# Nanobody variants against a DUF600 family protein

Target, a DUF600 family protein from Enterobacterales: MSLDDKIYAEIGQLLFNAAPDDAKKIIMDAQLSLDGNCCQFKYNYINDSNDKHWFLPEDGLTDHKLRELLVSLRQFFVENIHSEQPPHWSGCIVTVDVEKMKLNVDFKYED

Starting nanobody, numbered sequentially along the chain: EVQLVESGGGLVQPGGSLRLSCAASGFDFYFFYMSWVRQAPGKGLEWIGRINSKGTTKYNPSLKSLVTISRDNSKNTLYLQMNSLRAEDTATYYCAKLVFQLEYSDDDMEIDYWGQGTTVTVSS

A model of the two together, with the target as the first chain:
């Protein structure tokens, strides 16, 4: 499993662990600072009735762990895509499908 | 590093019951989906089911009435209870650690690590 695959796997796992028990989809909207020291998170989930609700992780370390994973992922892009200095992307929207154990990542870029 | 050690296999008579255990180490067990898979002699792998960190299970529909997966997060242990065993349940049973994967992956399930397996033989 490649390094970036491990990062995506850990992101999906952390979001699953943080979300309410009835979540079938989990949505993280993240905005990562240029130096990587700050990240703004918005969390939502979709329940079995297709209702969308916001949530906050109960474990205070979840935001910290997710920020570190995003920093590592952005560094991976910098090291493997030499045309971007710095950073390659400024944030992302991660959508976790709980039933499939899969996630989709949509990267954000600043002008 | 990561170790998954299955135990509890052996010879059992048809109609019998058996509980397999899987001792996990080298990772934060309680965070991960865990799974049981089996391989009968001369056949491919067959998924039995999975369990998440919160205890929610999903089973192979053909086996759902015969198996129960549980976990004890305080002991880092995964369990498989099998009932009403038949000769066709003879197989090596493996404990597996699962991971989330990107949507475009071809795999139905991504297994990060396997155990060595424990053999169950159902025979008179």
């Amino acid at each position: 499993m490649s390094l970036d695959d491990k990062i995506y796997a850990e992101i999906g796992q952390l979001l699953f662990n943080a979300a309410p028990d009835d979540a079938k989809k989990i949505i993280m909207d993240a905005q990562l600072s240029l130096d990587g020291n700050c990240c703004q998170f918005k969390y939502n989930y979709i329940n079995d009735s297709n209702d969308k609700h916001w949530f906050l992780p109960e474990d205070g370390l979840t935001d910290h762990k997710l920020r570190e994973l995003l920093v590592s992922l952005r560094q991976f892009f910098v090291e493997n895509i030499h045309s971007e200095q710095p950073p390659h992307w400024s944030g992302c929207i991660v959508t976790v499908d709980v039933e499939k154990m899969k996630l989709n990542v949509d990267f954000k870029y600043e002008d | 590093e990561v170790q998954l050690v299955e135990s509890g296999g052996g010879l059992v008579q048809p109609g019998g019951s058996l509980r397999l255990s899987c001792a996990a180490s080298g990772f934060d067990f309680y965070f991960f989906y865990m799974s049981w898979v089996r391989q009968a002699p001369g056949k491919g792998l067959e998924w039995i089911g999975r369990i998440n960190s919160k205890g929610t299970t999903k089973y192979n529909p053909s086996l759902k009435s015969l198996v129960t997966i549980s976990r004890d997060n305080s002991k880092n242990t995964l369990y498989l209870q099998m009932n009403s065993l038949r000769a066709e349940d003879t197989a090596t049973y493996y404990c597996a650690k699962l991971v989330f994967q990107l949507e475009y992956s071809d795999d139905d399930m991504e297994i990060d690590y396997w155990g060595q397996g424990t053999t169950v033989t159902v025979s008179s």

All structures and outcomes here come from computed predictions rather than measurements.

## Round 1: L102I

L102I versus the parent sequence, here the starting nanobody: predicted binding is about equivalent. In the binder's CDR3, Leu102 rests against target Tyr8. Isoleucine keeps that contact and also reaches target Leu103 and Val105, while binder Glu103 picks up target Asn104. The added contacts bring no clear benefit, and Leu102 stays.

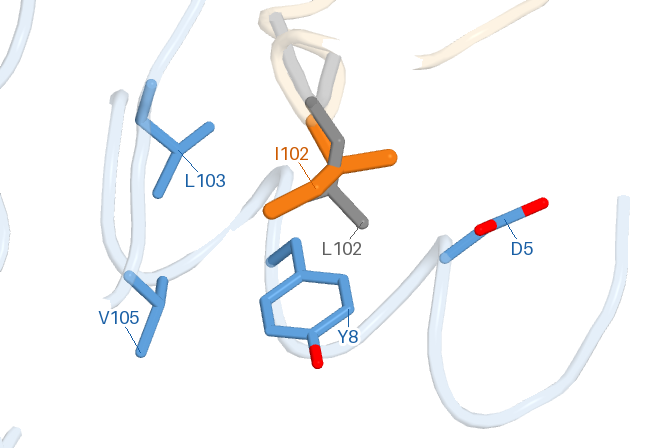
L102I, with the old side chain in gray, the new one in orange, and target Asp5, Tyr8, Leu103 and Val105 in blue. These views use one predicted model apiece and draw its polar contacts as dashes; the text goes by what most predictions agree on, which may be fewer bonds.

## Round 2: F100L

In the modelled complex, F100L is a strongly affinity-reducing swap. Phe100 of CDR3 bridges the target's helical Gly12, Gln13 and Phe16 and its strand residues Val96 and Met101. The leucine variant cannot be placed reliably on the target, so its contacts are unknown. A smaller side chain probably fills this space less well, and Phe100 is kept.

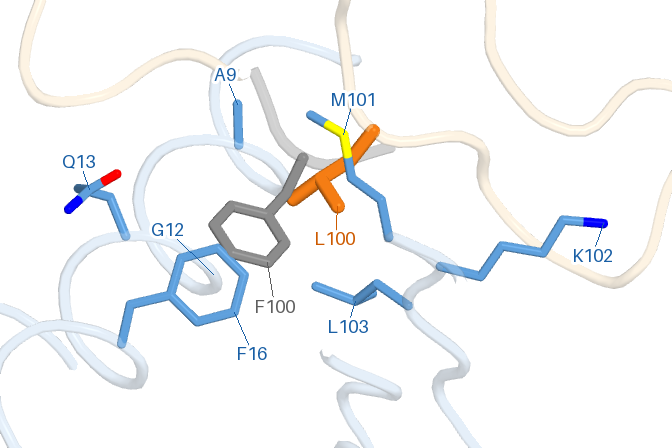
F100L with target residues including Gly12, Gln13, Phe16 and Met101.

## Round 3: Y33F

For Y33F, predicted binding is greatly improved relative to the parent sequence. Tyr33 of CDR1 lies against target Phe16 and Met101, and phenylalanine holds both while adding target Gln13. Nearby, binder Phe31 gains contact with target Gln13 and Leu14, plus a backbone hydrogen bond to target Asn17. Removing the hydroxyl may let the ring, and CDR1 with it, settle better on this largely nonpolar patch. Y33F is carried forward.

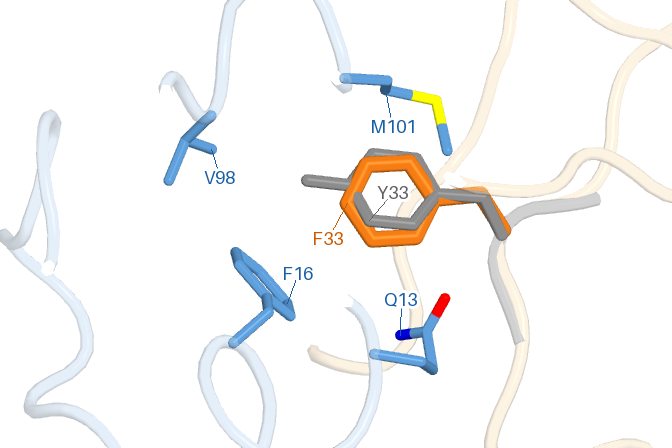
Y33F beside target Gln13, Phe16, Val98 and Met101.

## Round 4: F100K

The F100K variant is predicted to be a far worse binder than the parent sequence. No dependable binding geometry emerges to compare with the ring's contacts across the target's helix and strands. Placing a charge among target Phe16, Val96 and Met101 is likely costly, on top of losing the ring. The swap is dropped.

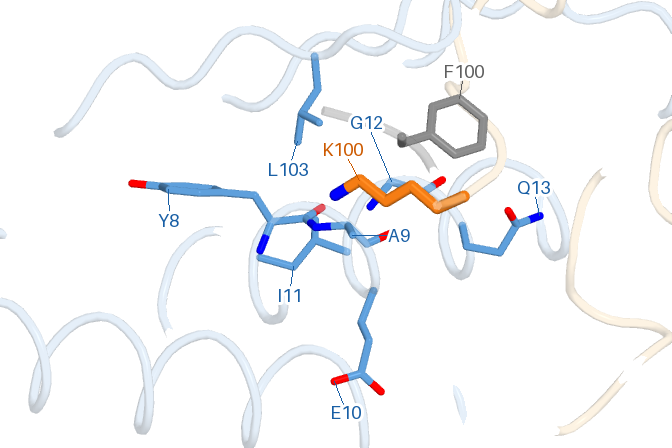
F100K laid onto the parent's pose, with target residues including Ala9, Gly12, Gln13 and Leu103.

## Round 5: V99Y

V99Y versus the parent sequence: computed binding is weaker. Val99 in CDR3 touches target Ala9, and tyrosine keeps that contact while extending to target Met1. The contacts do not explain the decline. The binder retains Val99.

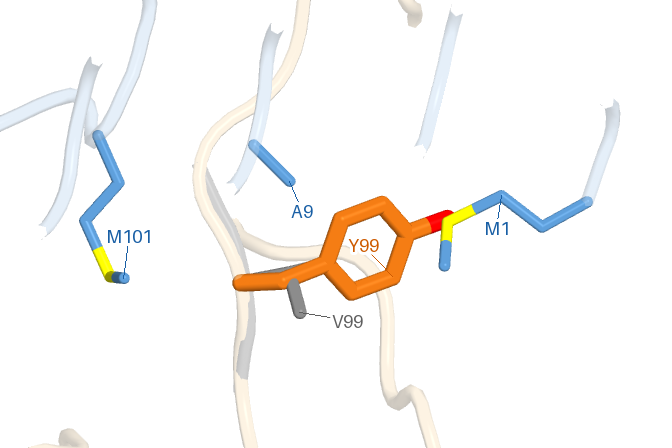
V99Y near target Met1, Ala9 and Met101.

## Round 6: F31V

F31V is expected to reduce affinity for the target. Phe31 of CDR1 covers target Gln13, Leu14 and Asn17, and its backbone hydrogen-bonds to Gln13 and Asn17. Valine preserves only the Gln13 interactions, and binder Phe33 loses its own contact with that residue. Valine seems too short to span this stretch of helix, so Phe31 stays.

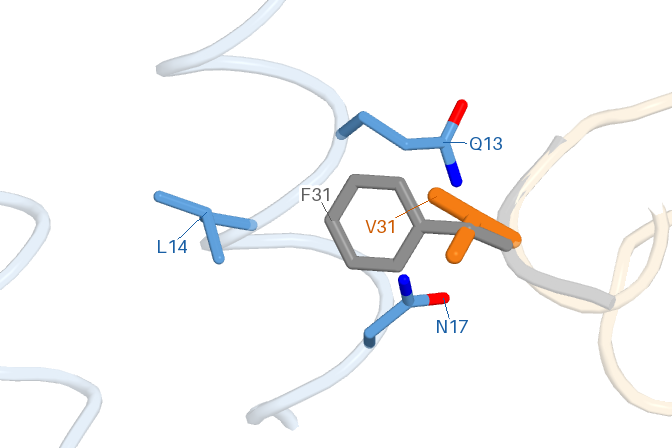
F31V against target Gln13, Leu14 and Asn17.

## Round 7: S53R

For S53R, predicted binding is greatly weakened relative to the parent sequence. Ser53 in CDR2 hydrogen-bonds to target Asn17. Arginine trades this for a salt bridge with target Asp21, and binder Arg50 gains one with target Glu99. However, binder Phe31 loses its packing against target Gln13 and Leu14 and its backbone bond to Asn17. The long side chain may unsettle neighbouring CDR1 at a cost the salt bridges cannot repay. Ser53 is kept.

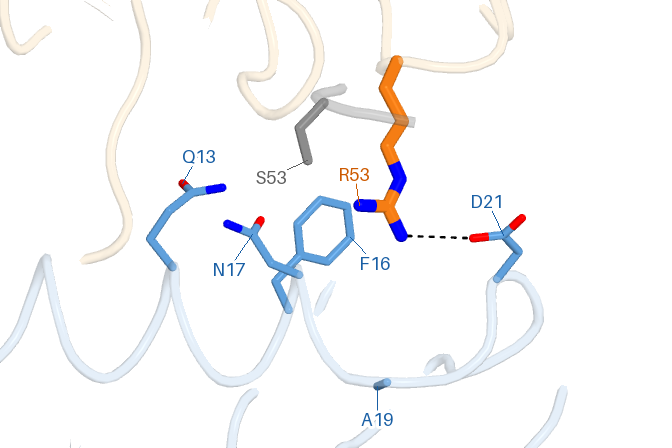
S53R with target Gln13, Phe16, Asn17, Ala19 and Asp21.

## Round 8: F31Q

The F31Q variant is modelled as a worse binder than the parent sequence. Of binder Phe31's interactions with target Gln13, Leu14 and Asn17, only the backbone hydrogen bond to Gln13 survives. Binder Phe33 also loses touch with target Gln13, and binder Lys54 with target Asn17. Since both valine and the longer, polar glutamine fall short, the broad ring surface is probably what matters. The parent is unchanged.

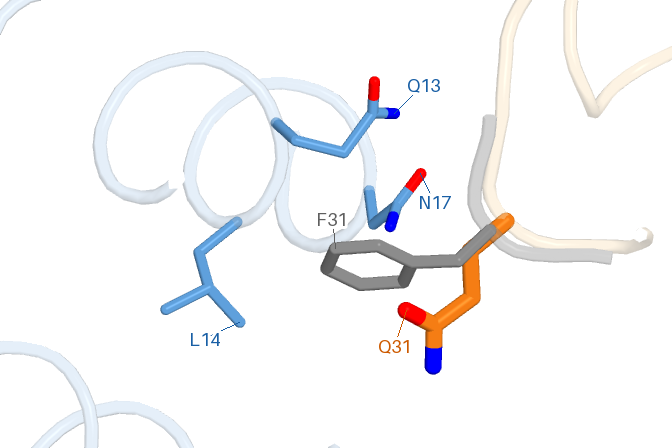
F31Q beside target Gln13, Leu14 and Asn17.

## Round 9: K58R

K58R versus the parent sequence: predicted affinity is roughly equivalent. Lys58 of CDR2 lies against target Glu99 and forms a salt bridge with it. Arginine keeps the bridge without the packing, and binder Arg50 also pairs with that glutamate. Either positive side chain appears to serve, and Lys58 remains.

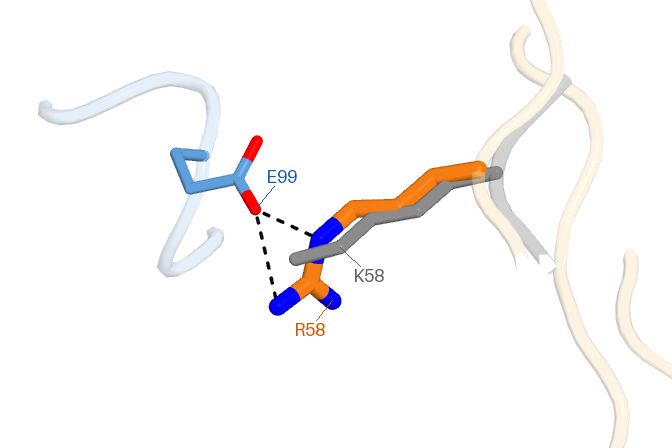
K58R next to target Glu99.

## Round 10: F32Y

In the modelled complex, F32Y is an affinity-enhancing swap. Phe32 in CDR1 contacts only target Gln13. Tyrosine retains this and reaches target Glu10, both touching it and hydrogen-bonding to it, while the backbone of binder Ser105 gains a bond to target Lys102. A hydroxyl likely helps here because it finds a polar partner, whereas the one at binder position 33 sat on a ring facing nonpolar residues. F32Y joins Y33F in the parent sequence.

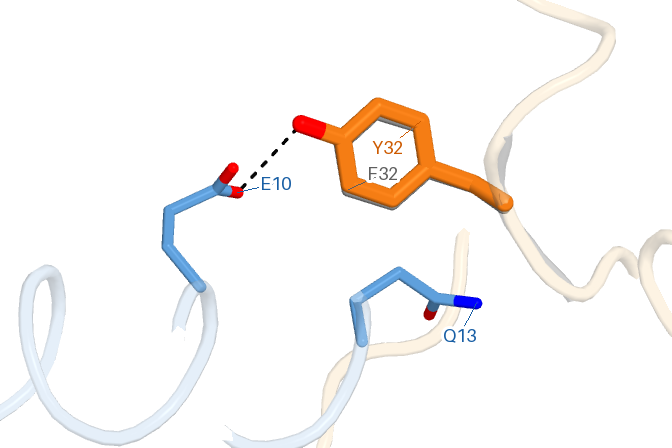
F32Y with target Glu10 and Gln13.

## Round 11: L102I

For L102I on this updated background, predicted binding is essentially unchanged relative to the parent sequence. The binder's isoleucine again adds target Leu103 and Val105 to leucine's contact with target Tyr8. This time binder Ser105 loses its backbone bond to target Lys102. As in round 1, touching more residues yields no evident advantage, and Leu102 stays.

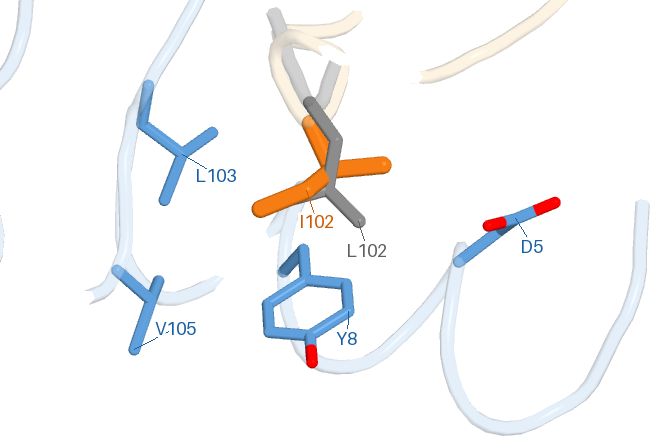
L102I among target Asp5, Tyr8, Leu103 and Val105.

## Round 12: K54Y

The K54Y variant is predicted to be a much worse binder than the parent sequence. Lys54 of CDR2 runs along target Phe16 and Asn17, hydrogen-bonds to the backbone of target Phe16 and Ala19, and forms a salt bridge with target Asp21. Tyrosine merely leans on Phe16 and Asp21. Packing also disappears between binder Tyr32 and target Glu10, and between binder Phe33 and target Gln13.

Lysine's ammonium group appears well suited to the carbonyls and acidic side chain where the target helix gives way to a loop. Lys54 is kept.

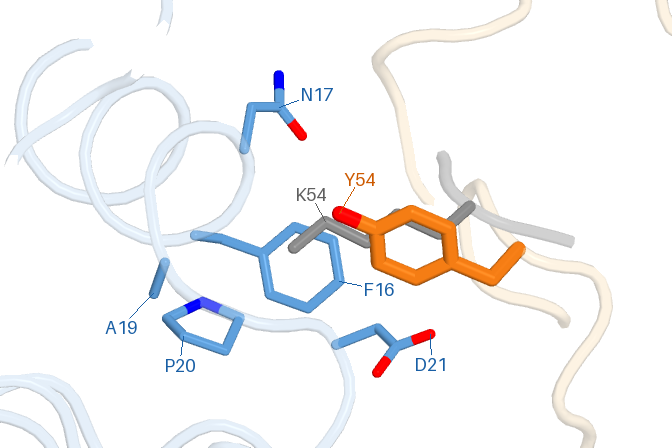
K54Y with target Phe16, Asn17, Ala19, Pro20 and Asp21.

## Round 13: E110N

E110N versus the parent sequence: computed binding is stronger. Glu110 in CDR3 has no lasting contact with the target, whereas asparagine touches target Met101 and hydrogen-bonds to its backbone. Binder Gln101 and the backbone of binder Asp107 also gain hydrogen bonds to target Lys102. An amide can donate a hydrogen bond where a carboxylate cannot, which may help CDR3 settle along this strand. E110N is carried forward.

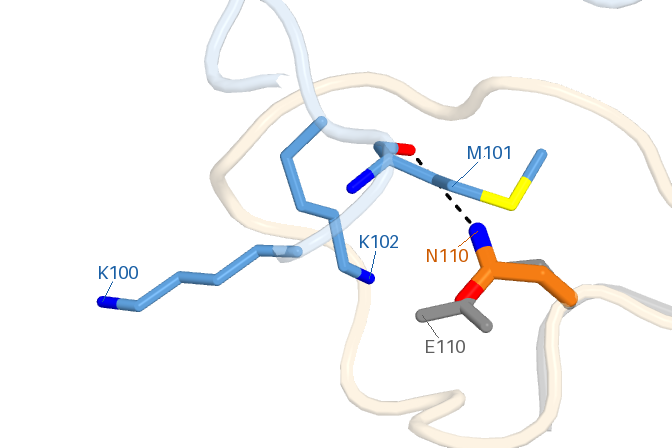
E110N beside target Lys100, Met101 and Lys102.

## Round 14: N52D

N52D is expected to be about neutral for affinity. Asn52 of CDR2 sits against target Phe16, and aspartate does the same. Their similar shapes may matter more here than the difference in charge. Asn52 stays.

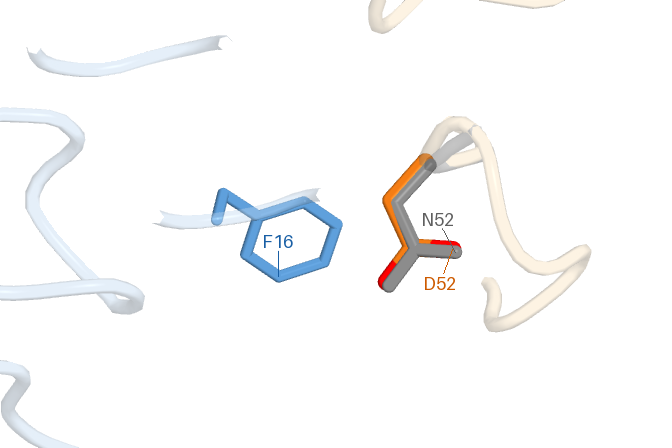
N52D next to target Phe16.

## Round 15: F100T

For F100T, predicted binding is sharply weakened relative to the parent sequence. Binder Phe100 still spans target Gly12, Gln13, Phe16, Val96 and Met101 in the parent, but the variant's placement is too uncertain to assign contacts. Threonine is presumably too small and polar to stand in for the ring, and the swap is dropped.

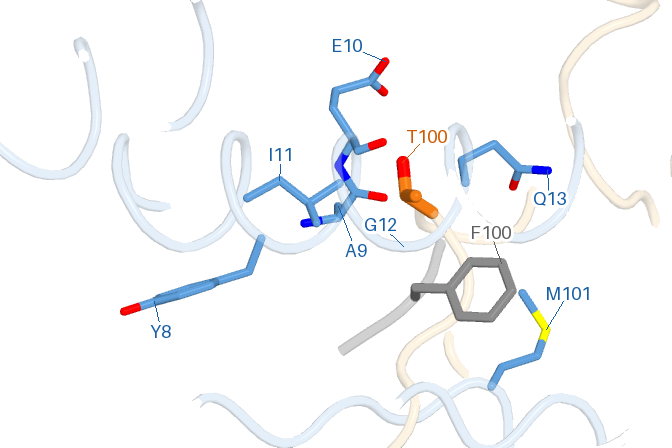
F100T laid onto the parent's pose, with target residues including Ala9, Gly12, Gln13 and Met101.

## Round 16: F100L

The F100L variant is modelled as a worse binder than the current parent sequence. Leucine keeps the ring's contacts with target Gly12, Gln13 and Met101 but misses Phe16 and Val96, while binder Val99 gains target Met1. The penalty is milder than in round 2, perhaps because the swaps adopted since then help hold the complex together. Leucine still seems to underfill the site, and Phe100 stays.

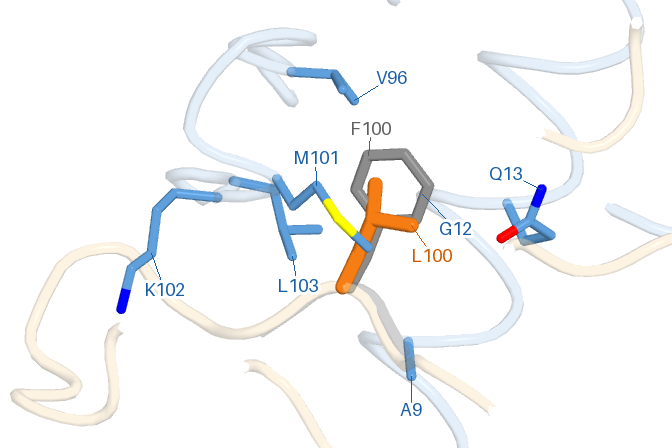
F100L with target residues including Gly12, Gln13, Val96 and Met101.

## The resulting design

The best design overall combines Y33F, F32Y and E110N. It is predicted to bind far better than the starting nanobody, and its interface is modelled with confidence.

Final sequence: EVQLVESGGGLVQPGGSLRLSCAASGFDFYFYFMSWVRQAPGKGLEWIGRINSKGTTKYNPSLKSLVTISRDNSKNTLYLQMNSLRAEDTATYYCAKLVFQLEYSDDDMNIDYWGQGTTVTVSS

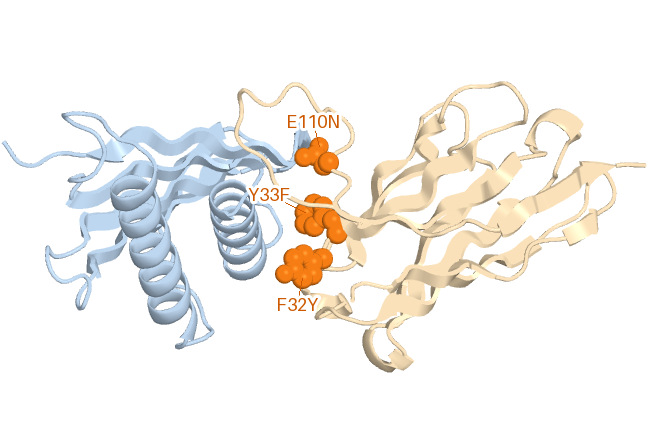
The whole final complex, with the target in pale blue, the binder in pale orange, and the side chains changed by F32Y, Y33F and E110N as orange spheres.

## What the predictions favor

At the centre, the predictions favor phenylalanine at binder positions 100 and 33, both against target Gln13, Phe16 and Met101. Along the helix they prefer phenylalanine at binder position 31 and tyrosine at 32, whose hydroxyl can reach target Glu10.

In CDR2 they favor a small serine at 53 facing target Asn17 and lysine at 54 facing the helix end and target Asp21. Either lysine or arginine suits binder position 58, opposite target Glu99. In CDR3, binder Gln101 and Glu103 pair backbone to backbone with the target strand carrying Met101 and Leu103, and a neutral amide at binder position 110 adds to that attachment. The binder also accepts leucine or isoleucine at 102, and asparagine or aspartate at 52.

The changes to avoid in the binder are replacing the rings at 31 or 100, restoring the hydroxyl at 33 or the glutamate at 110, exchanging the lysine at 54 for tyrosine, and introducing bulk such as arginine at 53 or tyrosine at 99. Extra contacts or salt bridges alone do not ensure stronger predicted binding, particularly when CDR1 loses contact with the target helix in return.